Client: A proline in one of the target's helices sits among several of my minibinder's side chains. The target is bacterial PTS sugar transporter subunit IIB.

Target sequence: MAIIATRIDGCLIHGQVANLWTTKLNISRIMVIDDAVAQNDIEKQGLKLTCPPGVKLTILPIDKAANNIKEGKYDTQRLLIVARRPENFLRLVEYGVSLTEHNV

Starting binder, 63 residues: DIETWDFGNIHIYRRIKGDNEYWMILIQDPKEPHEYTAILIKRDLKTGKIEETETPMTYYPPQ

This is the structural model for those sequences.
């Protein structure tokens, strides 16, 4: 596992910045946690276009993201979690995800 | 239903859910404006037990 980095950005994924971050940290998957975006096909398509090549993209409601993480679905991957607002990470923690293990 | 406080370089978020009180305190690094330390606190409201951890977090506030 793990969560290699957490990022709060109102634009979620910036193309050029995302390339630098994913390369520098050897990220294999970006996870966007956002209840509204998870149900909005237009926004999801925009994020797919901005995601760096070679990096998997997952867009989930916050509760499902937490459950998937706790079930170990991403344990072999290097995960960057992105949210629009800090409150989304607080909700992730409420659902039982530990953010204290960034030293992988 | 999340309470928030904004003191510029410190952002505080509080939520009560069930028998637990959750806090996140984002403290801006004095030299790196988008790097924050997140202090995460969980208090059990029945026992008073407190768990506190911290983790780095990158944050780009809306302008």
């Amino acid at each position: 596992m793990a969560i290699i980095a957490t990022r709060i950005d109102g634009c979620l994924i910036h193309g050029q910045v995302a390339n630098l971050w994913t390369t520098k940290l050897n990220i294999s998957r970006i996870m966007v946690i956002d209840d509204a975006v998870a149900q909005n096909d237009i926004e999801k398509q925009g994020l797919k276009l901005t995601c760096p090549p070679g990096v998997k993209l997952t867009i989930l409601p916050i509760d499902k993201a937490a459950n998937n993480i706790k079930e170990g679905k991403y344990d072999t991957q290097r995960l960057l979690i992105v949210a629009r607002r800090p409150e989304n990470f607080l909700r992730l923690v409420e659902y039982g995800v530990s953010l204290t293990e960034h030293n992988v | 239903d999340i309470e928030t406080w904004d003191f510029g370089n410190i952002h505080i978020y509080r939520r009560i859910k069930g028998d637990n009180e959750y806090w996140m305190i984002l403290i801006q690094d004095p030299k790196e404006p988008h790097e924050y330390t997140a202090i995460l606190i969980k208090r059990d409201l029945k026992t008073g037990k407190i768990e506190e951890t911290e983790t780095p977090m990158t944050y780009y506030p809306p302008q």

Consultant: That is the target's Pro86, and nearby the binder's fifth strand pairs with the target strand carrying Thr6 and Ile8. Every structure and outcome here is a model prediction, not an experimental result.

Client: Is the M57N variant going to bind the target worse?

Consultant: Yes, it is predicted to bind worse. The binder's Met57, on strand five, rests against the target's Thr6, Ile8 and Phe89. With asparagine, no reliable binding arrangement emerges, probably because a short polar amide suits this greasy patch poorly. The start remains the working design.

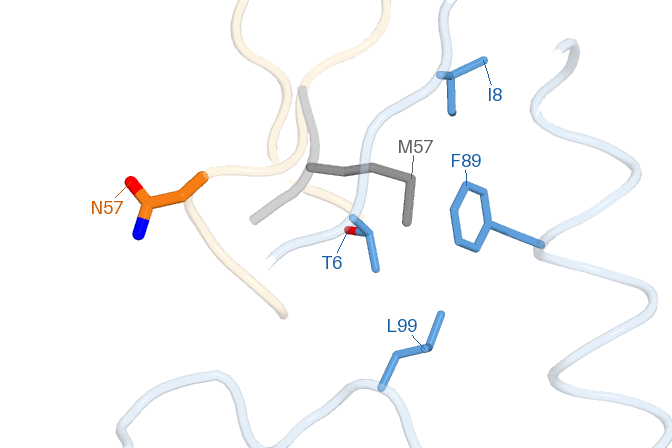
M57N is overlaid on the earlier pose, with the old side chain gray, the new one orange, and target Thr6, Ile8, Phe89 and Leu99 blue. Here and below, any dashes link polar atoms that lie close in one sampled model; the text counts only contacts that most of the models share.

Client: Would Y13H/M24Y leave binding unaffected?

Consultant: No, predicted binding drops. Tyr13, on binder strand two, meets target Pro86 and Glu87, while Met24, on strand three, meets target Pro86 and Leu90. The variant cannot be placed with confidence. The fit around the proline may be disturbed, but neither change can be blamed alone, and neither stays.

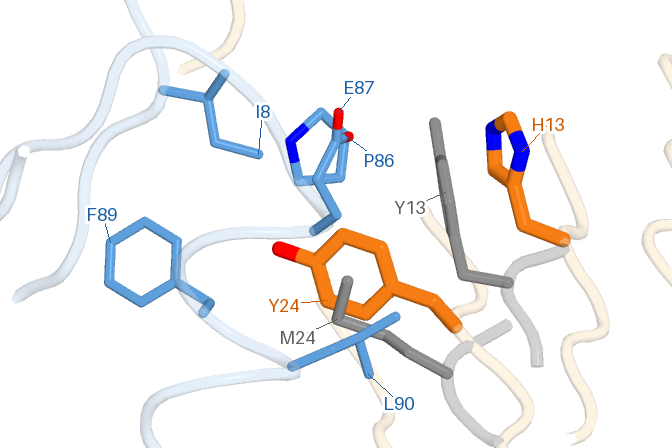
Y13H/M24Y is shown with target Ile8, Pro86, Glu87, Phe89 and Leu90.

Client: Does L40F make the association less stable?

Consultant: No, the modelled association becomes more stable. On binder strand four, Leu40 touches target Leu99, and phenylalanine reaches target Val93 as well. The larger ring plausibly covers more of this hydrophobic surface. L40F enters the working design.

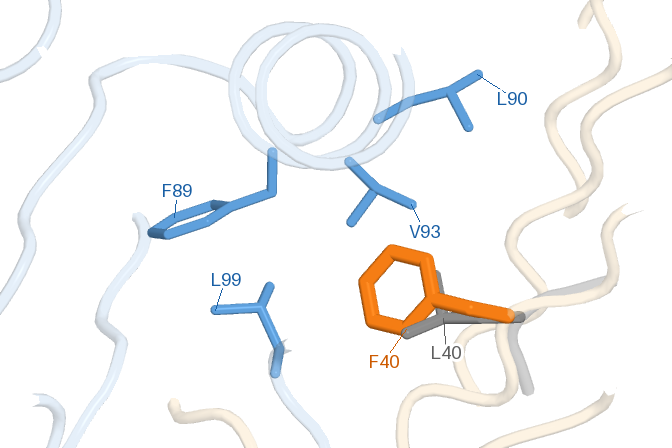
L40F is shown with target Phe89, Leu90, Val93 and Leu99.

Client: Would T58E be a step backward?

Consultant: No, the prediction is more like standing still. The binder's Thr58 forms backbone hydrogen bonds with target Thr6 and Ile8 and leans on target Arg7. Glutamate keeps these and adds a salt bridge to that arginine, whose benefit may be offset by the cost of shedding water. Thr58 stays.

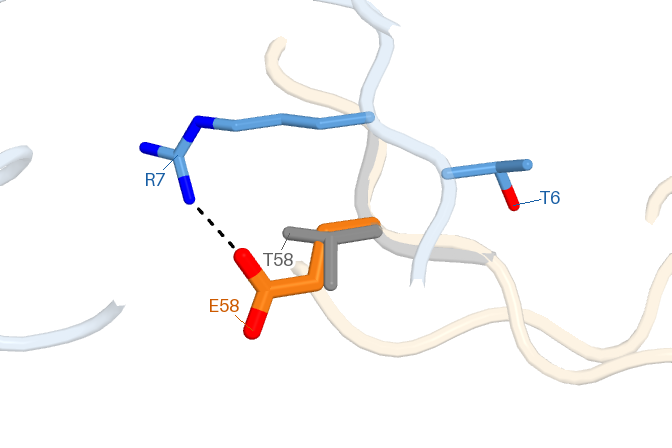
T58E appears beside target Thr6 and Arg7.

Client: Is Y59W going to bind worse?

Consultant: No, it is expected to bind better. On binder strand five, both rings lie against target Ile8 and Pro86. Since the partners are unchanged, the inference is that tryptophan's broader face covers them more fully. Y59W is carried forward.

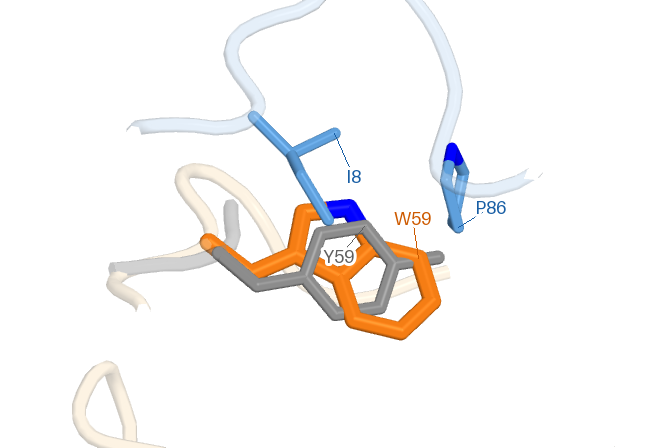
Y59W appears beside target Ile8 and Pro86.

Client: Is it true that I16E leaves binding unaffected?

Consultant: Yes, computed binding is essentially unaffected. Neither residue at this spot on binder strand two keeps a lasting contact with the target. Elsewhere, binder Thr58 gains a hydrogen bond to target Arg7, and binder Pro56 loses touch with target His102. The change is set aside.

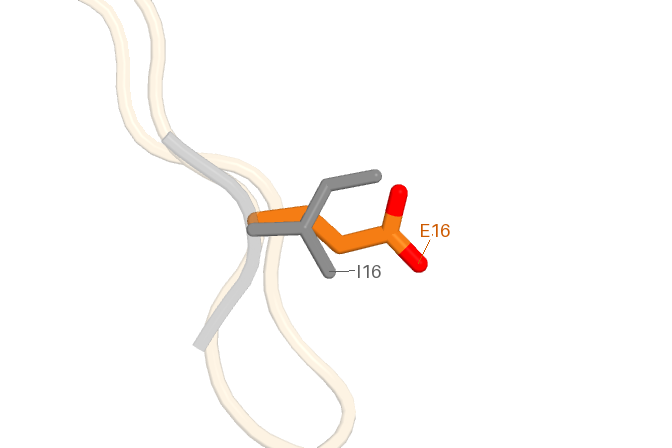
I16E is shown with no target residue near enough to draw.

Client: Does Y60R destabilize the association?

Consultant: Yes, the predicted association is less stable. Tyr60, on binder strand five, lies against target Arg7 and makes backbone hydrogen bonds with target Ile8 and Gly10. Arginine keeps only the Ile8 bond and brings a positive charge near Arg7, which likely repels it. Binder Thr53 also loses contact with target Thr100. Tyr60 stays.

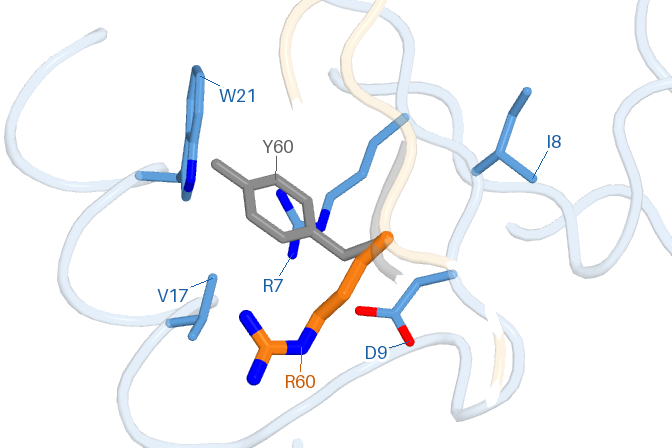
Y60R is shown with target Arg7, Ile8, Asp9, Val17 and Trp21.

Client: Would M57Y set this binder back?

Consultant: Yes, predicted binding worsens sharply. Methionine's fit against target Thr6, Ile8 and Phe89 gives way to an uncertain placement of the binder. With both asparagine and bulky tyrosine faring worse, this spot seems to prefer a flexible, nonpolar chain. The working design keeps Met57.

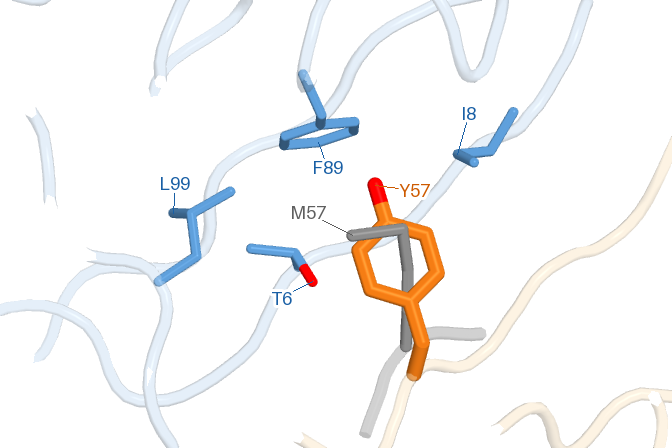
M57Y is shown with target Thr6, Ile8, Phe89 and Leu99.

Client: Will the M24L variant bind worse?

Consultant: Yes, worse in the prediction. Leucine touches target Pro86 and Leu90 just as methionine does. Binder Phe40 gains contact with target Phe89, binder Arg15 is no longer close to target Arg91, and binder Pro56 leaves target His102. These shifts don't clearly explain the drop, though a branched chain may fit less comfortably. The binder keeps Met24.

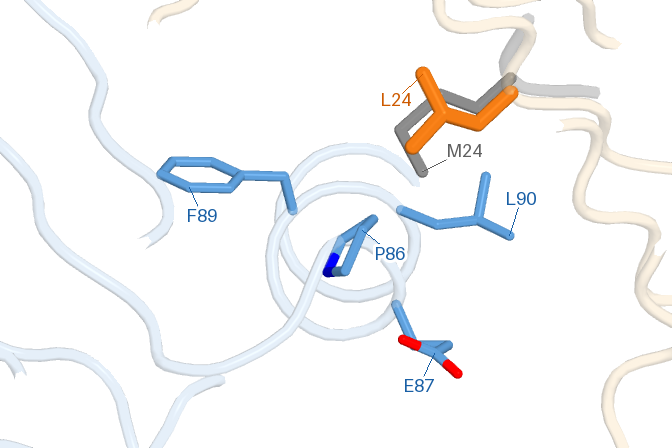
M24L appears with target Pro86, Glu87, Phe89 and Leu90.

Client: Would binding be unchanged by Y13F/M24Q?

Consultant: No, it is computed to fall. The binder sits differently, and neither new residue holds the former contacts with target Pro86, Glu87 or Leu90. A polar glutamine may suit that surface poorly, but its effect cannot be separated from losing the tyrosine hydroxyl. Both changes are dropped.

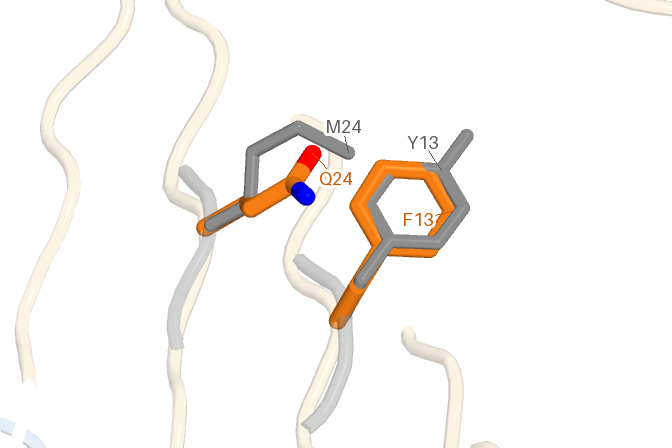
Y13F/M24Q is shown with the old binder laid onto the new pose and no target residue near enough to draw.

Client: Does T58H make the complex less stable?

Consultant: No, modelled stability is about the same. Histidine preserves the backbone bonds to target Thr6 and Ile8 and the contact threonine now has with target Trp21, and it also touches target Arg7. The position may be tolerant because its backbone does much of the work. The binder retains Thr58.

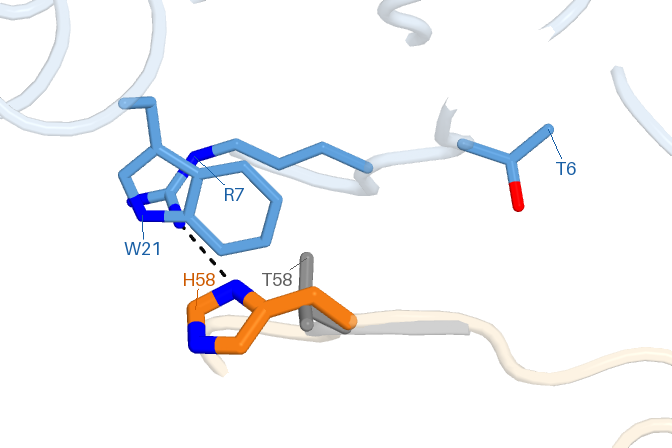
T58H appears with target Thr6, Arg7 and Trp21.

Client: Would R15S be a step backward?

Consultant: No, a predicted step forward. Arg15, on binder strand two, forms a salt bridge with target Glu94 but sits near the positive target Arg91. Small, neutral serine hydrogen-bonds to both. Relief from repulsion, together with those bonds, probably outweighs the lost bridge. R15S joins the working design.

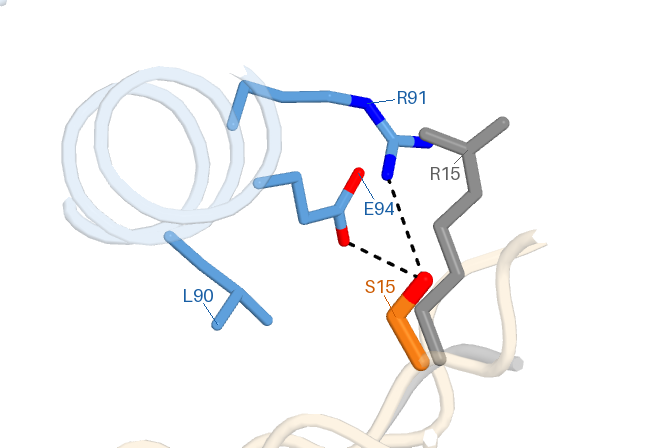
R15S is shown with target Leu90, Arg91 and Glu94.

Client: Is Y13W going to weaken binding?

Consultant: Yes, weaker binding is expected. Tryptophan keeps tyrosine's contacts with target Pro86 and Glu87 and adds a hydrogen bond to the latter, while binder Thr58 gains contact with target Arg7. However, target Arg91 loses its contact with binder Ile2 and its hydrogen bond with binder Ser15. The larger ring may unsettle its neighbours, and the binder keeps Tyr13.

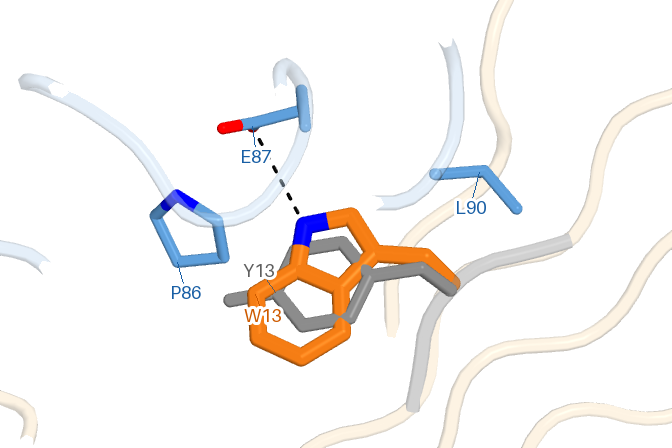
Y13W appears with target Pro86, Glu87 and Leu90.

Client: Is it true that Y60Q makes no difference to binding?

Consultant: No, predicted binding declines. Glutamine keeps the backbone bond to target Ile8 and the contact tyrosine now has with target Asp9, but no longer rests on target Arg7. Since glutamine is neutral, the ring's packing seems to matter apart from any charge repulsion. The change is not kept.

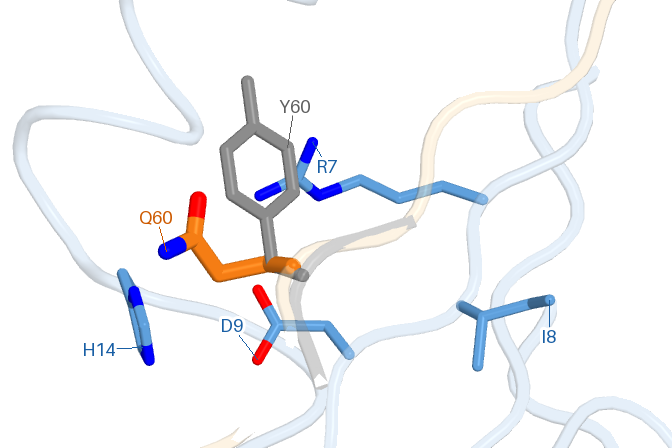
Y60Q is shown with target Arg7, Ile8, Asp9 and His14.

Client: Does Y60K loosen the association?

Consultant: Yes, the computed association is far less stable. Only the backbone bond to target Ile8 survives, with packing against target Arg7 and Asp9 gone. Every replacement tried here loses the packing on Arg7, though the contacts don't fully explain why lysine costs most. The binder keeps Tyr60.

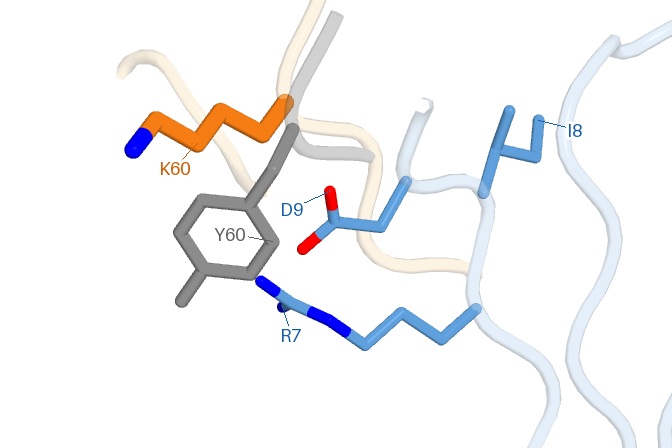
Y60K appears with target Arg7, Ile8 and Asp9.

Client: Would W23F/T58D be a setback?

Consultant: No, the prediction is an advance, and both changes are kept. Residue 23, on binder strand three, only grazes target Leu90 with either ring. Binder Asp58 keeps the backbone pairing, adds contacts with target Arg7 and Trp21, and forms a salt bridge with that arginine. Binder Thr55 also gains a hydrogen bond to target His102. The bridge may help, but T58E makes one without a clear gain, and neither change is tested alone.

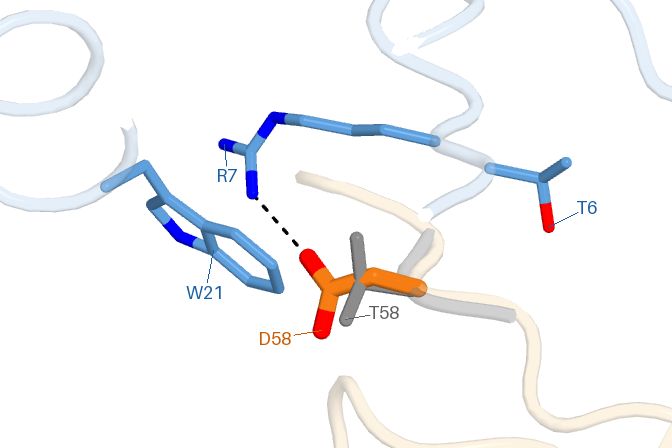
T58D is shown with target Thr6, Arg7 and Trp21.

Client: Which design comes out best overall?

Consultant: The one carrying R15S/W23F/L40F/T58D/Y59W. It is predicted to bind far better than the start, with a confidently modelled interface.

Its sequence: DIETWDFGNIHIYRSIKGDNEYFMILIQDPKEPHEYTAIFIKRDLKTGKIEETETPMDWYPPQ

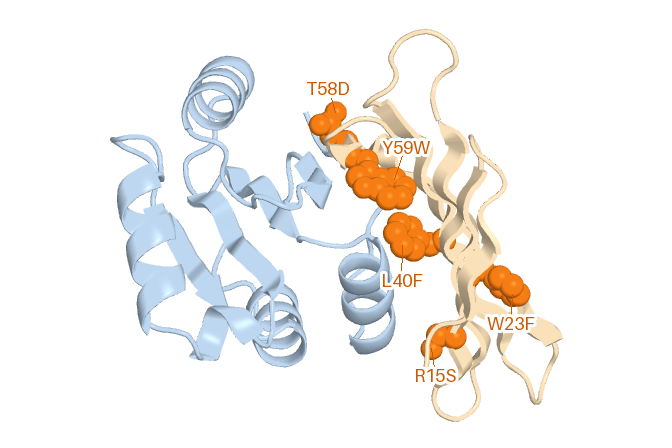
The whole final complex is shown with the target pale blue, the binder pale orange, and side chains that differ from the start as orange spheres.

Client: So what does this target want from a binder?

Consultant: The predictions favor a strand whose backbone pairs with target Thr6 and Ile8. Along that binder strand, they prefer flexible, nonpolar Met57 against target Ile8 and Phe89, broad Trp59 over target Ile8 and Pro86, and Tyr60 against target Arg7. Binder position 58 accepts several side chains, with aspartate favored in combination with Phe23.

Against the target's helices, they favor binder Tyr13 and Met24 around target Pro86, binder Phe40 reaching target Val93, and a small, neutral binder Ser15 bonding to target Arg91 and Glu94.

In the binder, they argue against a polar amide or bulky ring at 57, an amide or positive charge at 60, leucine at 24 and tryptophan at 13. An added salt bridge or hydrogen bond does not by itself ensure better predicted binding.